Substitutions at the interface of a nanobody designed against a DUF1902 protein

The target was a DUF1902 domain-containing protein from Gammaproteobacteria, with the sequence: MQIPTEVASSVGQPRLASVSEPRHRALTVQLTLEPQRPRSRKPHQARTVIEAHCLKPFEMEQQNNGDYHIEVPATSDEQLDEMMDDLIDETHRIASDKACWVETLITDPATGQAWD

The binder was a 125-residue nanobody, numbered sequentially rather than by an antibody scheme, which began as: QVQLQESGGGLVQAGGSLRLSCAASGREVINFPVGWFRQAPGKEREFVAAISYFSSRTKYVDSVKGRFTISRDNSKNTVYLEMNSLKPEDTAVYYCGASRTFSAAGENSDAVDYWGQGTQVTVSS

Here is the predicted structure of the unmutated complex.
């Protein structure tokens, strides 16, 4: 039989509920950027912005084949899904702003899940 | 933890502009969806604007649409609220709050996981 915690009310203010600790998900991001005009340097500019805004916050590492590895802290599958969909939409917006086409594919190699 | 600190508040004449900042710090600092809320004396805290993880989605309360712009710079872990054409009824303490999902951001203050300390905005007539 456990002692009720009402004694805690005489100790001080109740603590705020803490947020669940996020779990890191190791994901692969493939970015295929093409300029809307030939010989443009705009794909390099778009890639630089995407890296800084979308990927570097997740301890980005670029692989030898040009793909990216990121470590995404997420507290639930719902948050991860929403976050990855938002990331993909933003890569499209950045590419469009730089007159580029982009295909963004994110995969979780541990589960086989993909976002595009 | 995530710690949030607002800045940029002050006194401004009606019709003027201010830019608020919400800087995030701590371990596991990521681009959580962020909302701006405001509270005038004797009133409940009300939603103002929200921005998604990577900026692709935003929301605004109708009374500020066209006057306020929310934005973020994830390289600086900072969310901004640019407030133009300020009115005396915009006078309040402005708070930034971080939520785990964008779908929950801006619905009510109960969905906010982390709050800043607030910054006072006063718009004189």
């Amino acid at each position: 039989m456990q002692i009720p915690t009402e004694v805690a009310s005489s100790v001080g203010q109740p603590r705020l509920a803490s947020v669940s600790e996020p779990r890191h998900r190791a994901l692969t991001v493939q970015l295929t950027l093409e300029p809307q005009r030939p010989r443009s340097r705009k794909p390099h500019q778009a890639r630089t912005v995407i890296e800084a805004h979308c990927l570097k916050p997740f301890e980005m590492e670029q692989q030898n084949n040009g793909d990216y590895h990121i470590e995404v802290p997420a507290t639930s599958d719902e948050q991860l899904d929403e976050m990855m969909d938002d990331l993909i939409d933003e890569t499209h917006r950045i590419a469009s702003d730089k007159a580029c086409w982009v295909e963004t594919l994110i995969t979780d190699p541990a589960t086989g899940q993909a976002w595009d | 933890q995530v710690q949030l600190q607002e800045s940029g508040g002050g006194l401004v004449q009606a019709g003027g502009s201010l830019r608020l900042s919400c800087a995030a710090s701590g371990r596991e600092v990521i681009n959580f969806p962020v909302g701006w809320f405001r509270q005038a004396p004797g009133k409940e805290r009300e939603f103002v604007a929200a921005i998604s993880y990577f900026s692709s989605r935003t929301k605004y309360v109708d009374s500020v649409k066209g006057r306020f712009t929310i934005s973020r710079d994830n390289s600086k872990n900072t969310v901004y609220l640019e407030m133009n054409s300020l009115k005396p009824e915009d006078t309040a303490v402005y708070y930034c709050g971080a939520s785990r999902t964008f779908s929950a951001a801006g619905e009510n203050s109960d969905a906010v996981d982390y709050w800043g300390q607030g910054t006072q905005v006063t718009v004189s007539s």

All structures and binding effects described here were calculated, and none was measured. The site centered on an acidic target helix carrying Q79, E82, M83, D86, L87, D89 and E90, together with nearby H53, C54 and F58. The starting binder engaged it mainly through CDR2, the second complementarity-determining loop, whose S52, Y53, F54, S56 and R57 all contacted target D86. CDR3 made backbone hydrogen bonds to target Q79 and E82, CDR1 touched target P22 and P73, and framework N74 bonded to target H53.

Step 1. S55K and S56P in CDR2 were combined with R100K in CDR3. S55 had grazed the site, S56 had hydrogen-bonded to target D86, and R100 had contacted target V19 and Q79. The predicted consequence was greatly weakened binding. No reliable pose emerged, so contacts could not explain the loss, although proline may have distorted the loop.

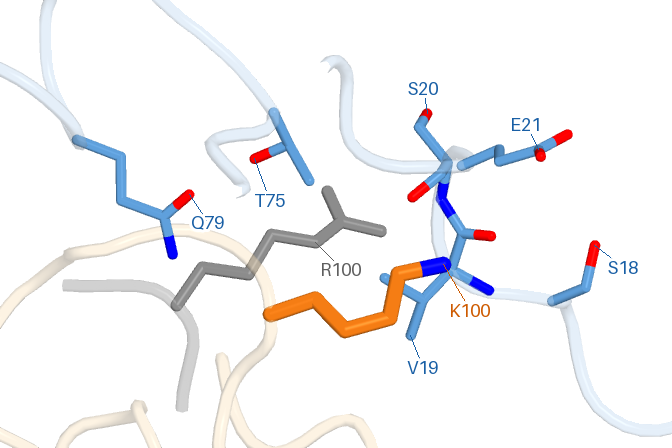
R100K is overlaid on the earlier pose near target V19, T75 and Q79, with the old side chain gray, the new one orange and target residues blue. In every panel, a dashed line is a polar contact in that particular model; the text counts only contacts that most of the models share.

Step 2. Y53N in CDR2 was paired with R100E. Y53 had lain against target Q79, E82, M83 and D86, while the R100 backbone had bonded to target Q79. The computed change in binding was a large decrease. The variant could not be placed with confidence. Losing an aromatic surface and adding negative charge near an acidic helix were both plausible causes.

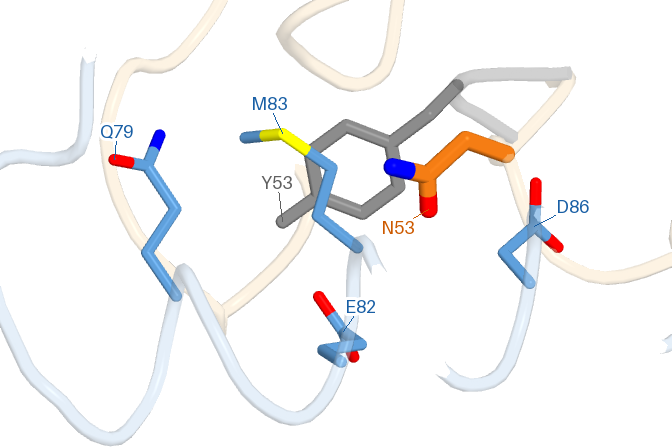
Y53N is overlaid on the earlier pose beside target Q79, E82, M83 and D86.

Step 3. I30M in CDR1 accompanied S55K and R100H. I30 had rested on target P73 and R100 on target V19, while S55 had brushed target H53, D86 and E90. With these substitutions, the complex was expected to form less readily. The pose shifted, M30 found no stable partner, and H100 kept only the backbone bond to target Q79. K55 lay near target R93, suggesting repulsion between like charges.

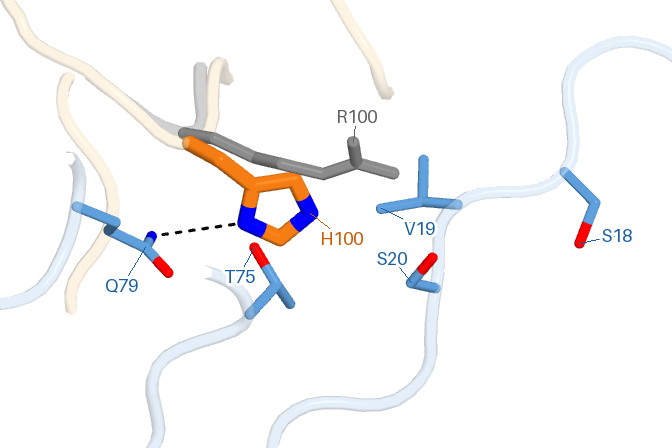
R100H is shown with target V19, T75 and Q79.

Step 4. S56Q was made with S103Q in CDR3. S56 had bonded to target D86 and touched target D89 and E90, and the S103 backbone had bonded to target E82. Calculations indicated that the pair strongly disfavored complex formation. Q103 kept its bond, but Q56 bonded to target E90 instead and reached target R93. Binder F54 and N74 lost their bonds to target H53, perhaps because the longer residue at 56 displaced the loop.

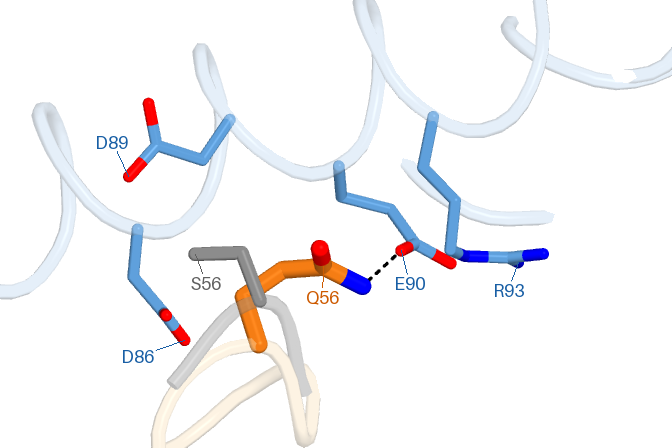
S56Q is shown with target D86, D89, E90 and R93.

Step 5. F54L in CDR2 was paired with T101S in CDR3. F54 had nestled among target C54, F58, M83, D86, L87 and E90, whereas T101 had scarcely reached target E82. In the model, the pair shifted binding unfavorably. The pose moved and S101 bonded to target E82, but L54 packed only against target F58 and L87. Leucine probably filled this pocket less completely than the ring.

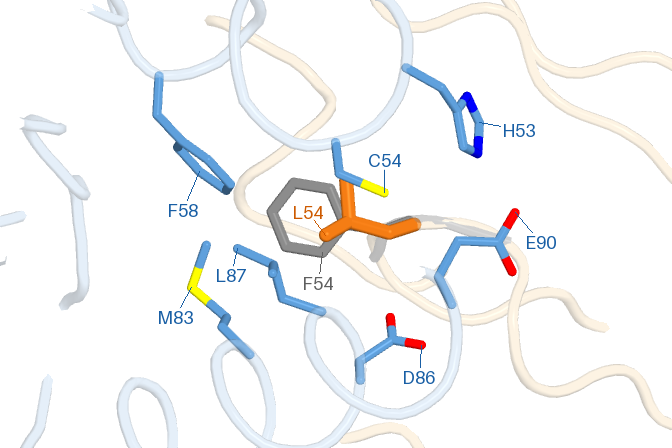
F54L is shown among target C54, F58, M83 and L87, with the old binder laid onto the new pose.

Step 6. F32Y in CDR1 and S56A were introduced, still in the starting design. F32 had only grazed target Q79, and S56 had bonded to target D86. The predicted result was a gain in binding, and both substitutions were carried forward. Y32 stayed peripheral, while A56 lay against target D86, D89 and E90 and made a backbone bond to the last. A compact methyl group may have suited the helix surface, though neither substitution was tested alone.

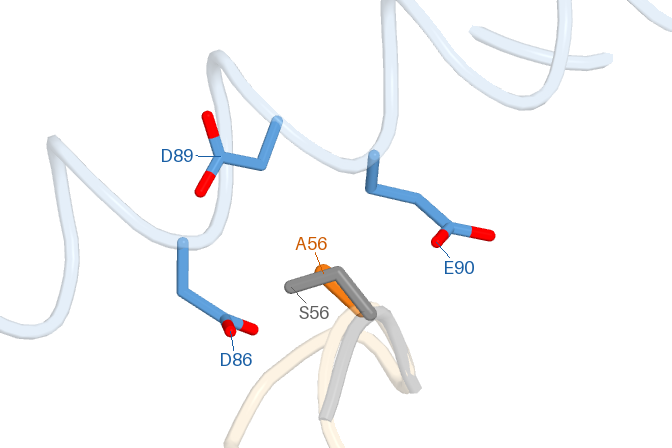
S56A is shown with target D86, D89 and E90.

Step 7. Y32S, R100T and T101R were applied together. In the best design so far, Y32 had skirted target T75 and Q79, R100 had contacted both, and T101 had touched target E78. The modelled consequence was much weaker binding. The pose shifted, neither S32 nor R101 held a contact, and binder F102 lost its backbone bond to target E82. T100 still bonded to target Q79, but CDR3 was probably less well seated.

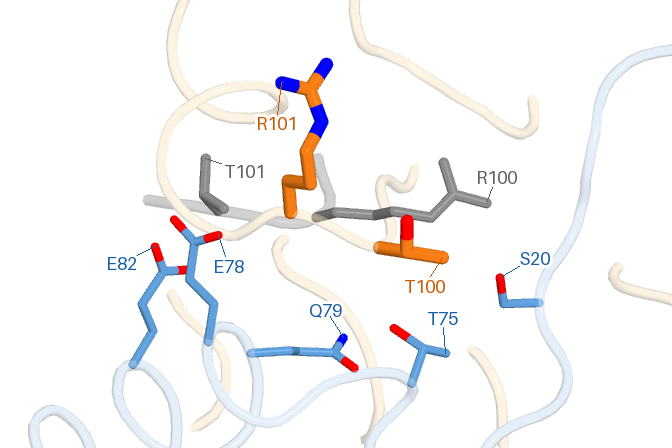
R100T and T101R are shown with target T75, E78, Q79 and E82.

Step 8. S55G was paired with A104S in CDR3. S55 had lightly touched target H53, D86, E90 and R93, and A104 had no regular partner. Computed binding increased, and this became the best design so far. G55 made a backbone bond to target D86, while framework N74 gained one to target H53 and framework S75 met target A52. As S104 made no lasting contact, the backbone freedom of glycine was the likelier, though unproven, explanation.

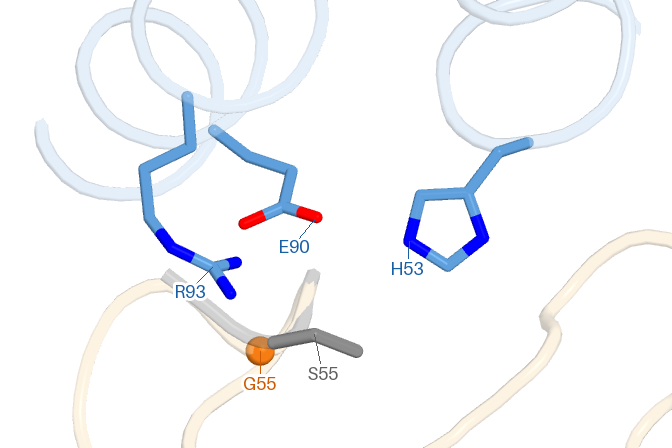
S55G is shown with target H53, E90 and R93.

Step 9. I30R and S103Y replaced an isoleucine that by then had no stable contact and a serine that just reached target E82. The complex was expected to form about as readily as before, and the pair was not kept. Neither new residue engaged the target consistently, which probably explained why such large side chains were tolerated.

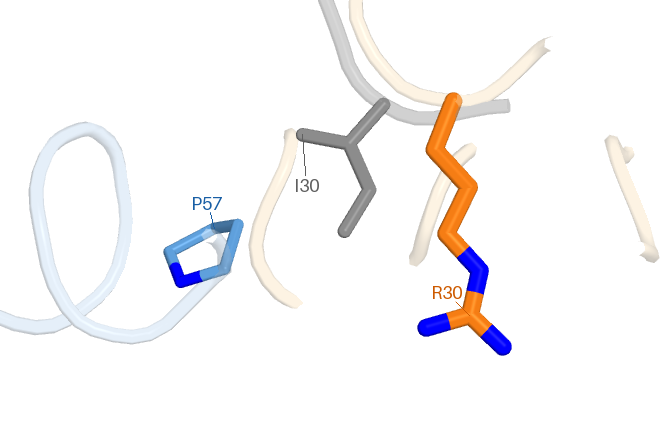
I30R is shown with target P57.

Step 10. I30P was combined with A56L. I30 had been unengaged, whereas A56 had fitted against target D89 and E90. Calculations indicated that these substitutions strongly disfavored the complex. P30 reached target P73, but L56 lay against target D89 and R93, losing the backbone bond to target E90, and the framework contacts gained in step 8 disappeared. As with glutamine, bulk at 56 seemed to hinder close approach.

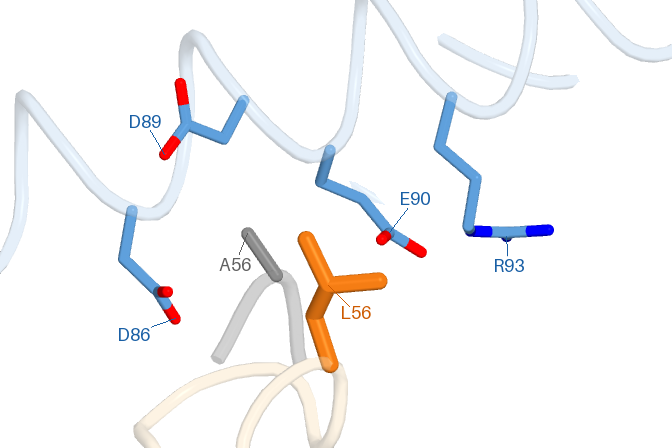
A56L is shown with target D86, D89, E90 and R93.

Step 11. I30R was paired with F54R. I30 had lacked a steady partner, while F54 had occupied the pocket lined by target C54, F58 and L87. Predicted binding shifted sharply for the worse, and no dependable pose was found. Since I30R had been tolerated in step 9, the likelier cause was a charged side chain at a largely nonpolar patch.

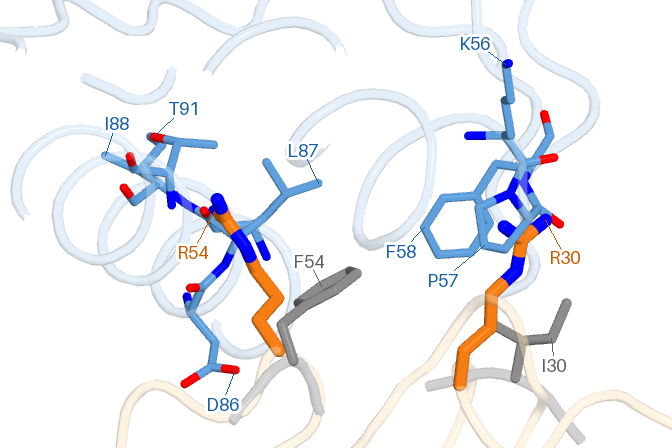
F54R and I30R are overlaid on the earlier pose near target P57, F58, D86 and L87.

Step 12. N31Y in CDR1 accompanied F54H. N31 had brushed target F58, one wall of the pocket holding binder F54. The modelled result was a large loss of binding relative to the best design so far. H54 kept the pocket contacts and added hydrogen bonds, and Y31 met target P57, F58 and P73. However, the pose shifted and binder Y53 left target E82 and M83. The new contacts apparently did not repay that displacement or the burial of a more polar ring.

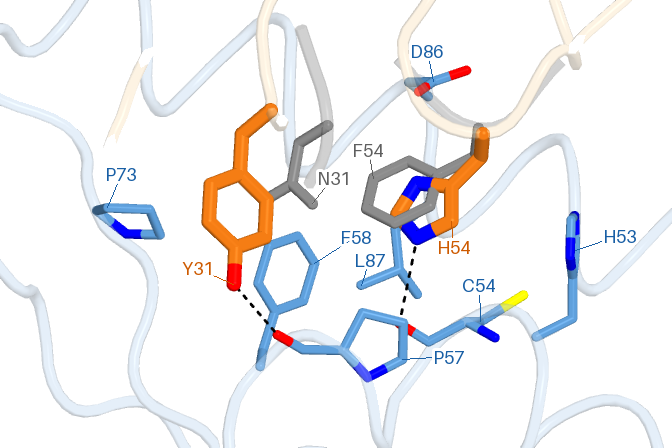
F54H and N31Y are shown with target C54, P57, F58, P73 and D86.

Step 13. I30V was made with Y53R. I30 had held no contact, while Y53 had covered target Q79, E82, M83 and D86. The predicted consequence was weakened binding. The binder adopted a different pose, with V30 on target W101 and R53 forming a salt bridge to target D89 and a hydrogen bond to target H92. Arginine seemed to favor other partners over the surface that tyrosine had covered.

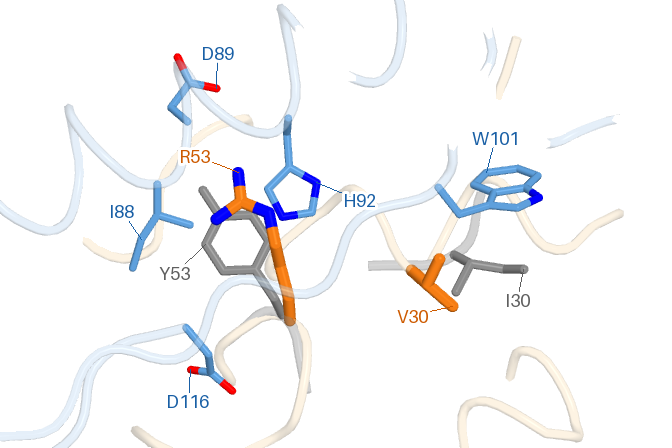
Y53R and I30V are shown with target D89, H92, W101 and D116, with the old binder laid onto the new pose.

Step 14. S52K in CDR2 was paired with R100Y. S52 had hydrogen-bonded to target D86, and the R100 backbone to target Q79. Computed binding decreased greatly. In a shifted pose, Y100 kept its bond and touched target P22, but K52 hardly reached target D86, which also lost its salt bridge with binder R57. Despite its complementary charge, lysine was probably too long to replace the serine hydroxyl.

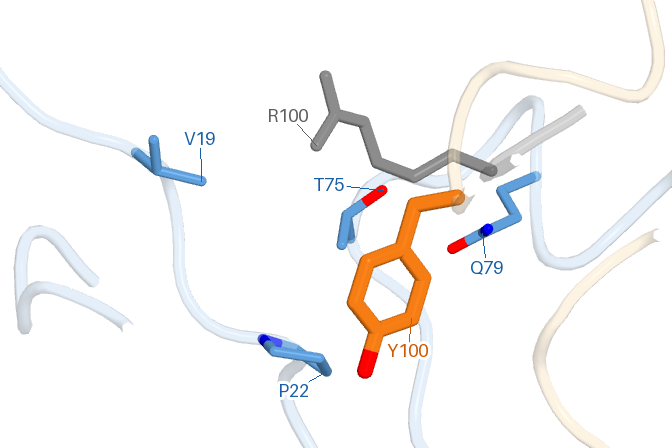
R100Y is shown with target V19, P22, T75 and Q79.

Step 15. S52F and F54L replaced the serine bonded to target D86 and the ring beside target C54, F58 and L87. The complex was expected to form far less readily. No trustworthy pose was available to explain this, but the result agreed with earlier losses involving a large residue at 52 or leucine at 54.

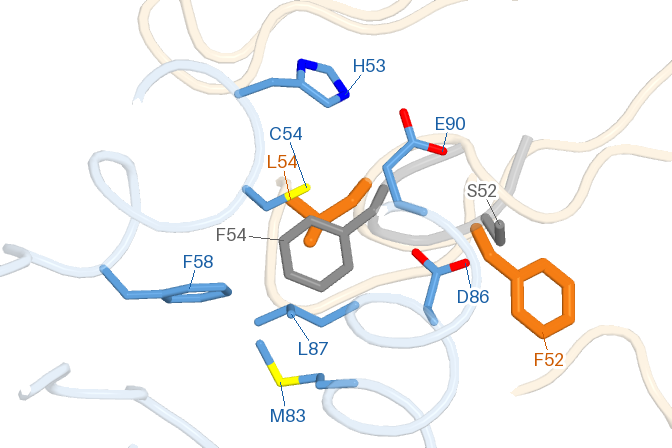
F54L and S52F are shown with target C54, F58, D86 and L87.

Step 16. E28P in CDR1 joined Y53W and R57K in CDR2. E28 had grazed target P22 and H24, Y53 had lain along the helix and hydrogen-bonded to target E82, and R57 had formed salt bridges with target D86 and D89. Calculations indicated that the set favored complex formation, and all three were carried forward. W53 rested on target E82 and M83, K57 paired with target D86 alone, and P28 brushed target P57. Binder I30 also gained contact with target F58. The broader indole ring may have compensated for the lost polar contacts, but its share could not be separated.

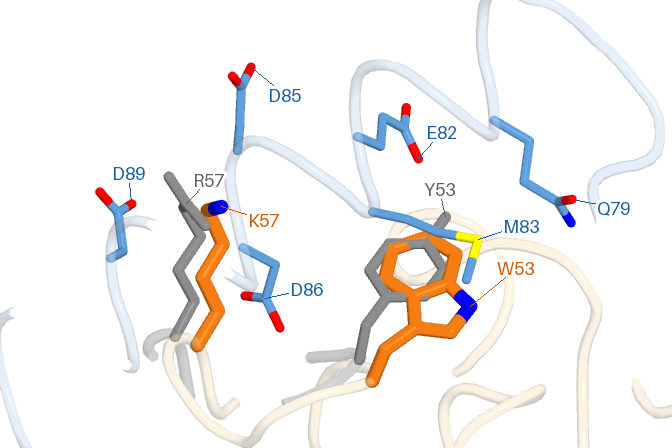
Y53W and R57K are shown with target E82, M83, D86 and D89.

Step 17. W53L was combined with G55R. W53 had covered target E82 and M83, and G55 by then only skimmed target D86, E90 and R93. Placed in the best design so far, the pair shifted predicted binding very unfavorably. The pose was unresolved, leaving loss of the ring and crowding or repulsion near target R93 as possible reasons.

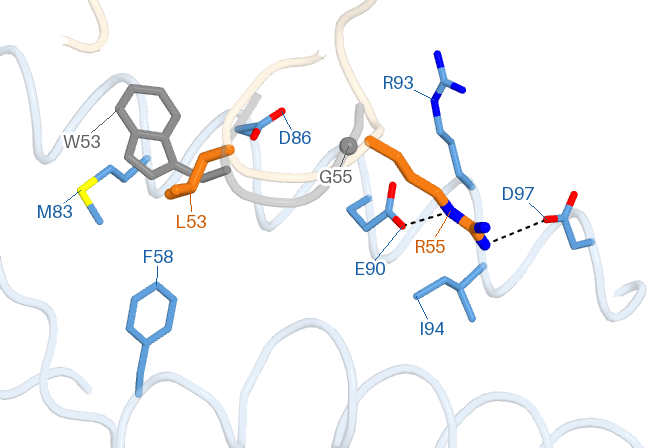
W53L and G55R are shown with target M83, D86, E90 and R93.

Step 18. F54I and G55D replaced the ring against target C54, F58 and L87 and the glycine near target D86 and E90. The computed result was a large loss of binding, with no convincing placement of the binder. Branched isoleucine may have fitted the pocket poorly, and aspartate may have been repelled by the acidic helix.

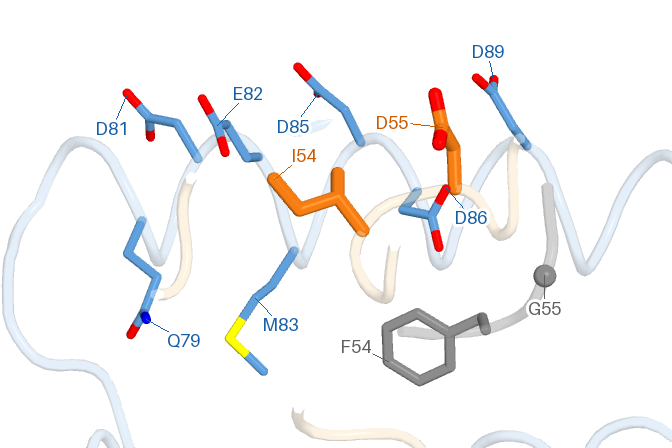
F54I and G55D are overlaid on the earlier pose near target E82, M83, D85, D86 and D89.

The best design overall came from step 16 and was predicted to bind far better than the start. It carried E28P, F32Y, Y53W, S55G, S56A, R57K and A104S, giving the sequence: QVQLQESGGGLVQAGGSLRLSCAASGRPVINYPVGWFRQAPGKEREFVAAISWFGAKTKYVDSVKGRFTISRDNSKNTVYLEMNSLKPEDTAVYYCGASRTFSSAGENSDAVDYWGQGTQVTVSS

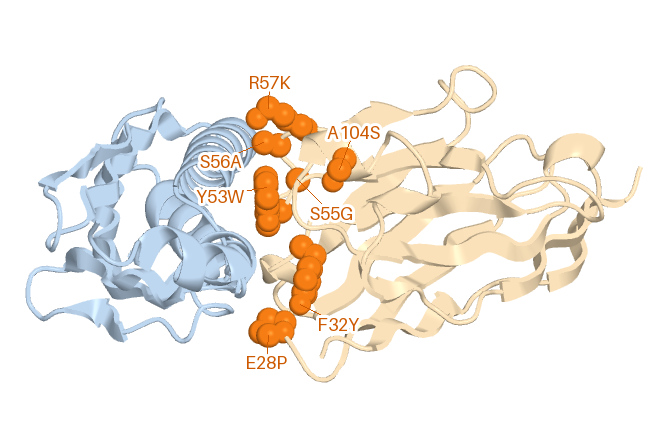
The final complex is shown with the target pale blue, the binder pale orange and the side chains that differ from the start as orange spheres.

The predictions favored an interface carried by CDR2 and organized around target D86, although every substitution was judged in combination. The preferred binder had a short hydrogen-bonding serine at 52, a large aromatic residue at 53 over target E82 and M83, and phenylalanine at 54 against target C54, F58 and L87. Glycine at 55 and alanine at 56 appeared to let the loop lie close to the helix, and a positive residue at 57 paired with target D86. Support came from binder I30 on target C54, P57 and F58, framework N74 and S75 on target H53 and A52, and the binder's R100 backbone on target Q79.

The predictions disfavored variants with nonaromatic residues at 53, any tested replacement of F54, bulk at 52 or 56, or charge of either sign at 55. Every variant that replaced R100 also fared worse, though always alongside other changes. On this acidic site, modelled binding depended more on a closely fitting loop than on extra positive charge or additional peripheral contacts.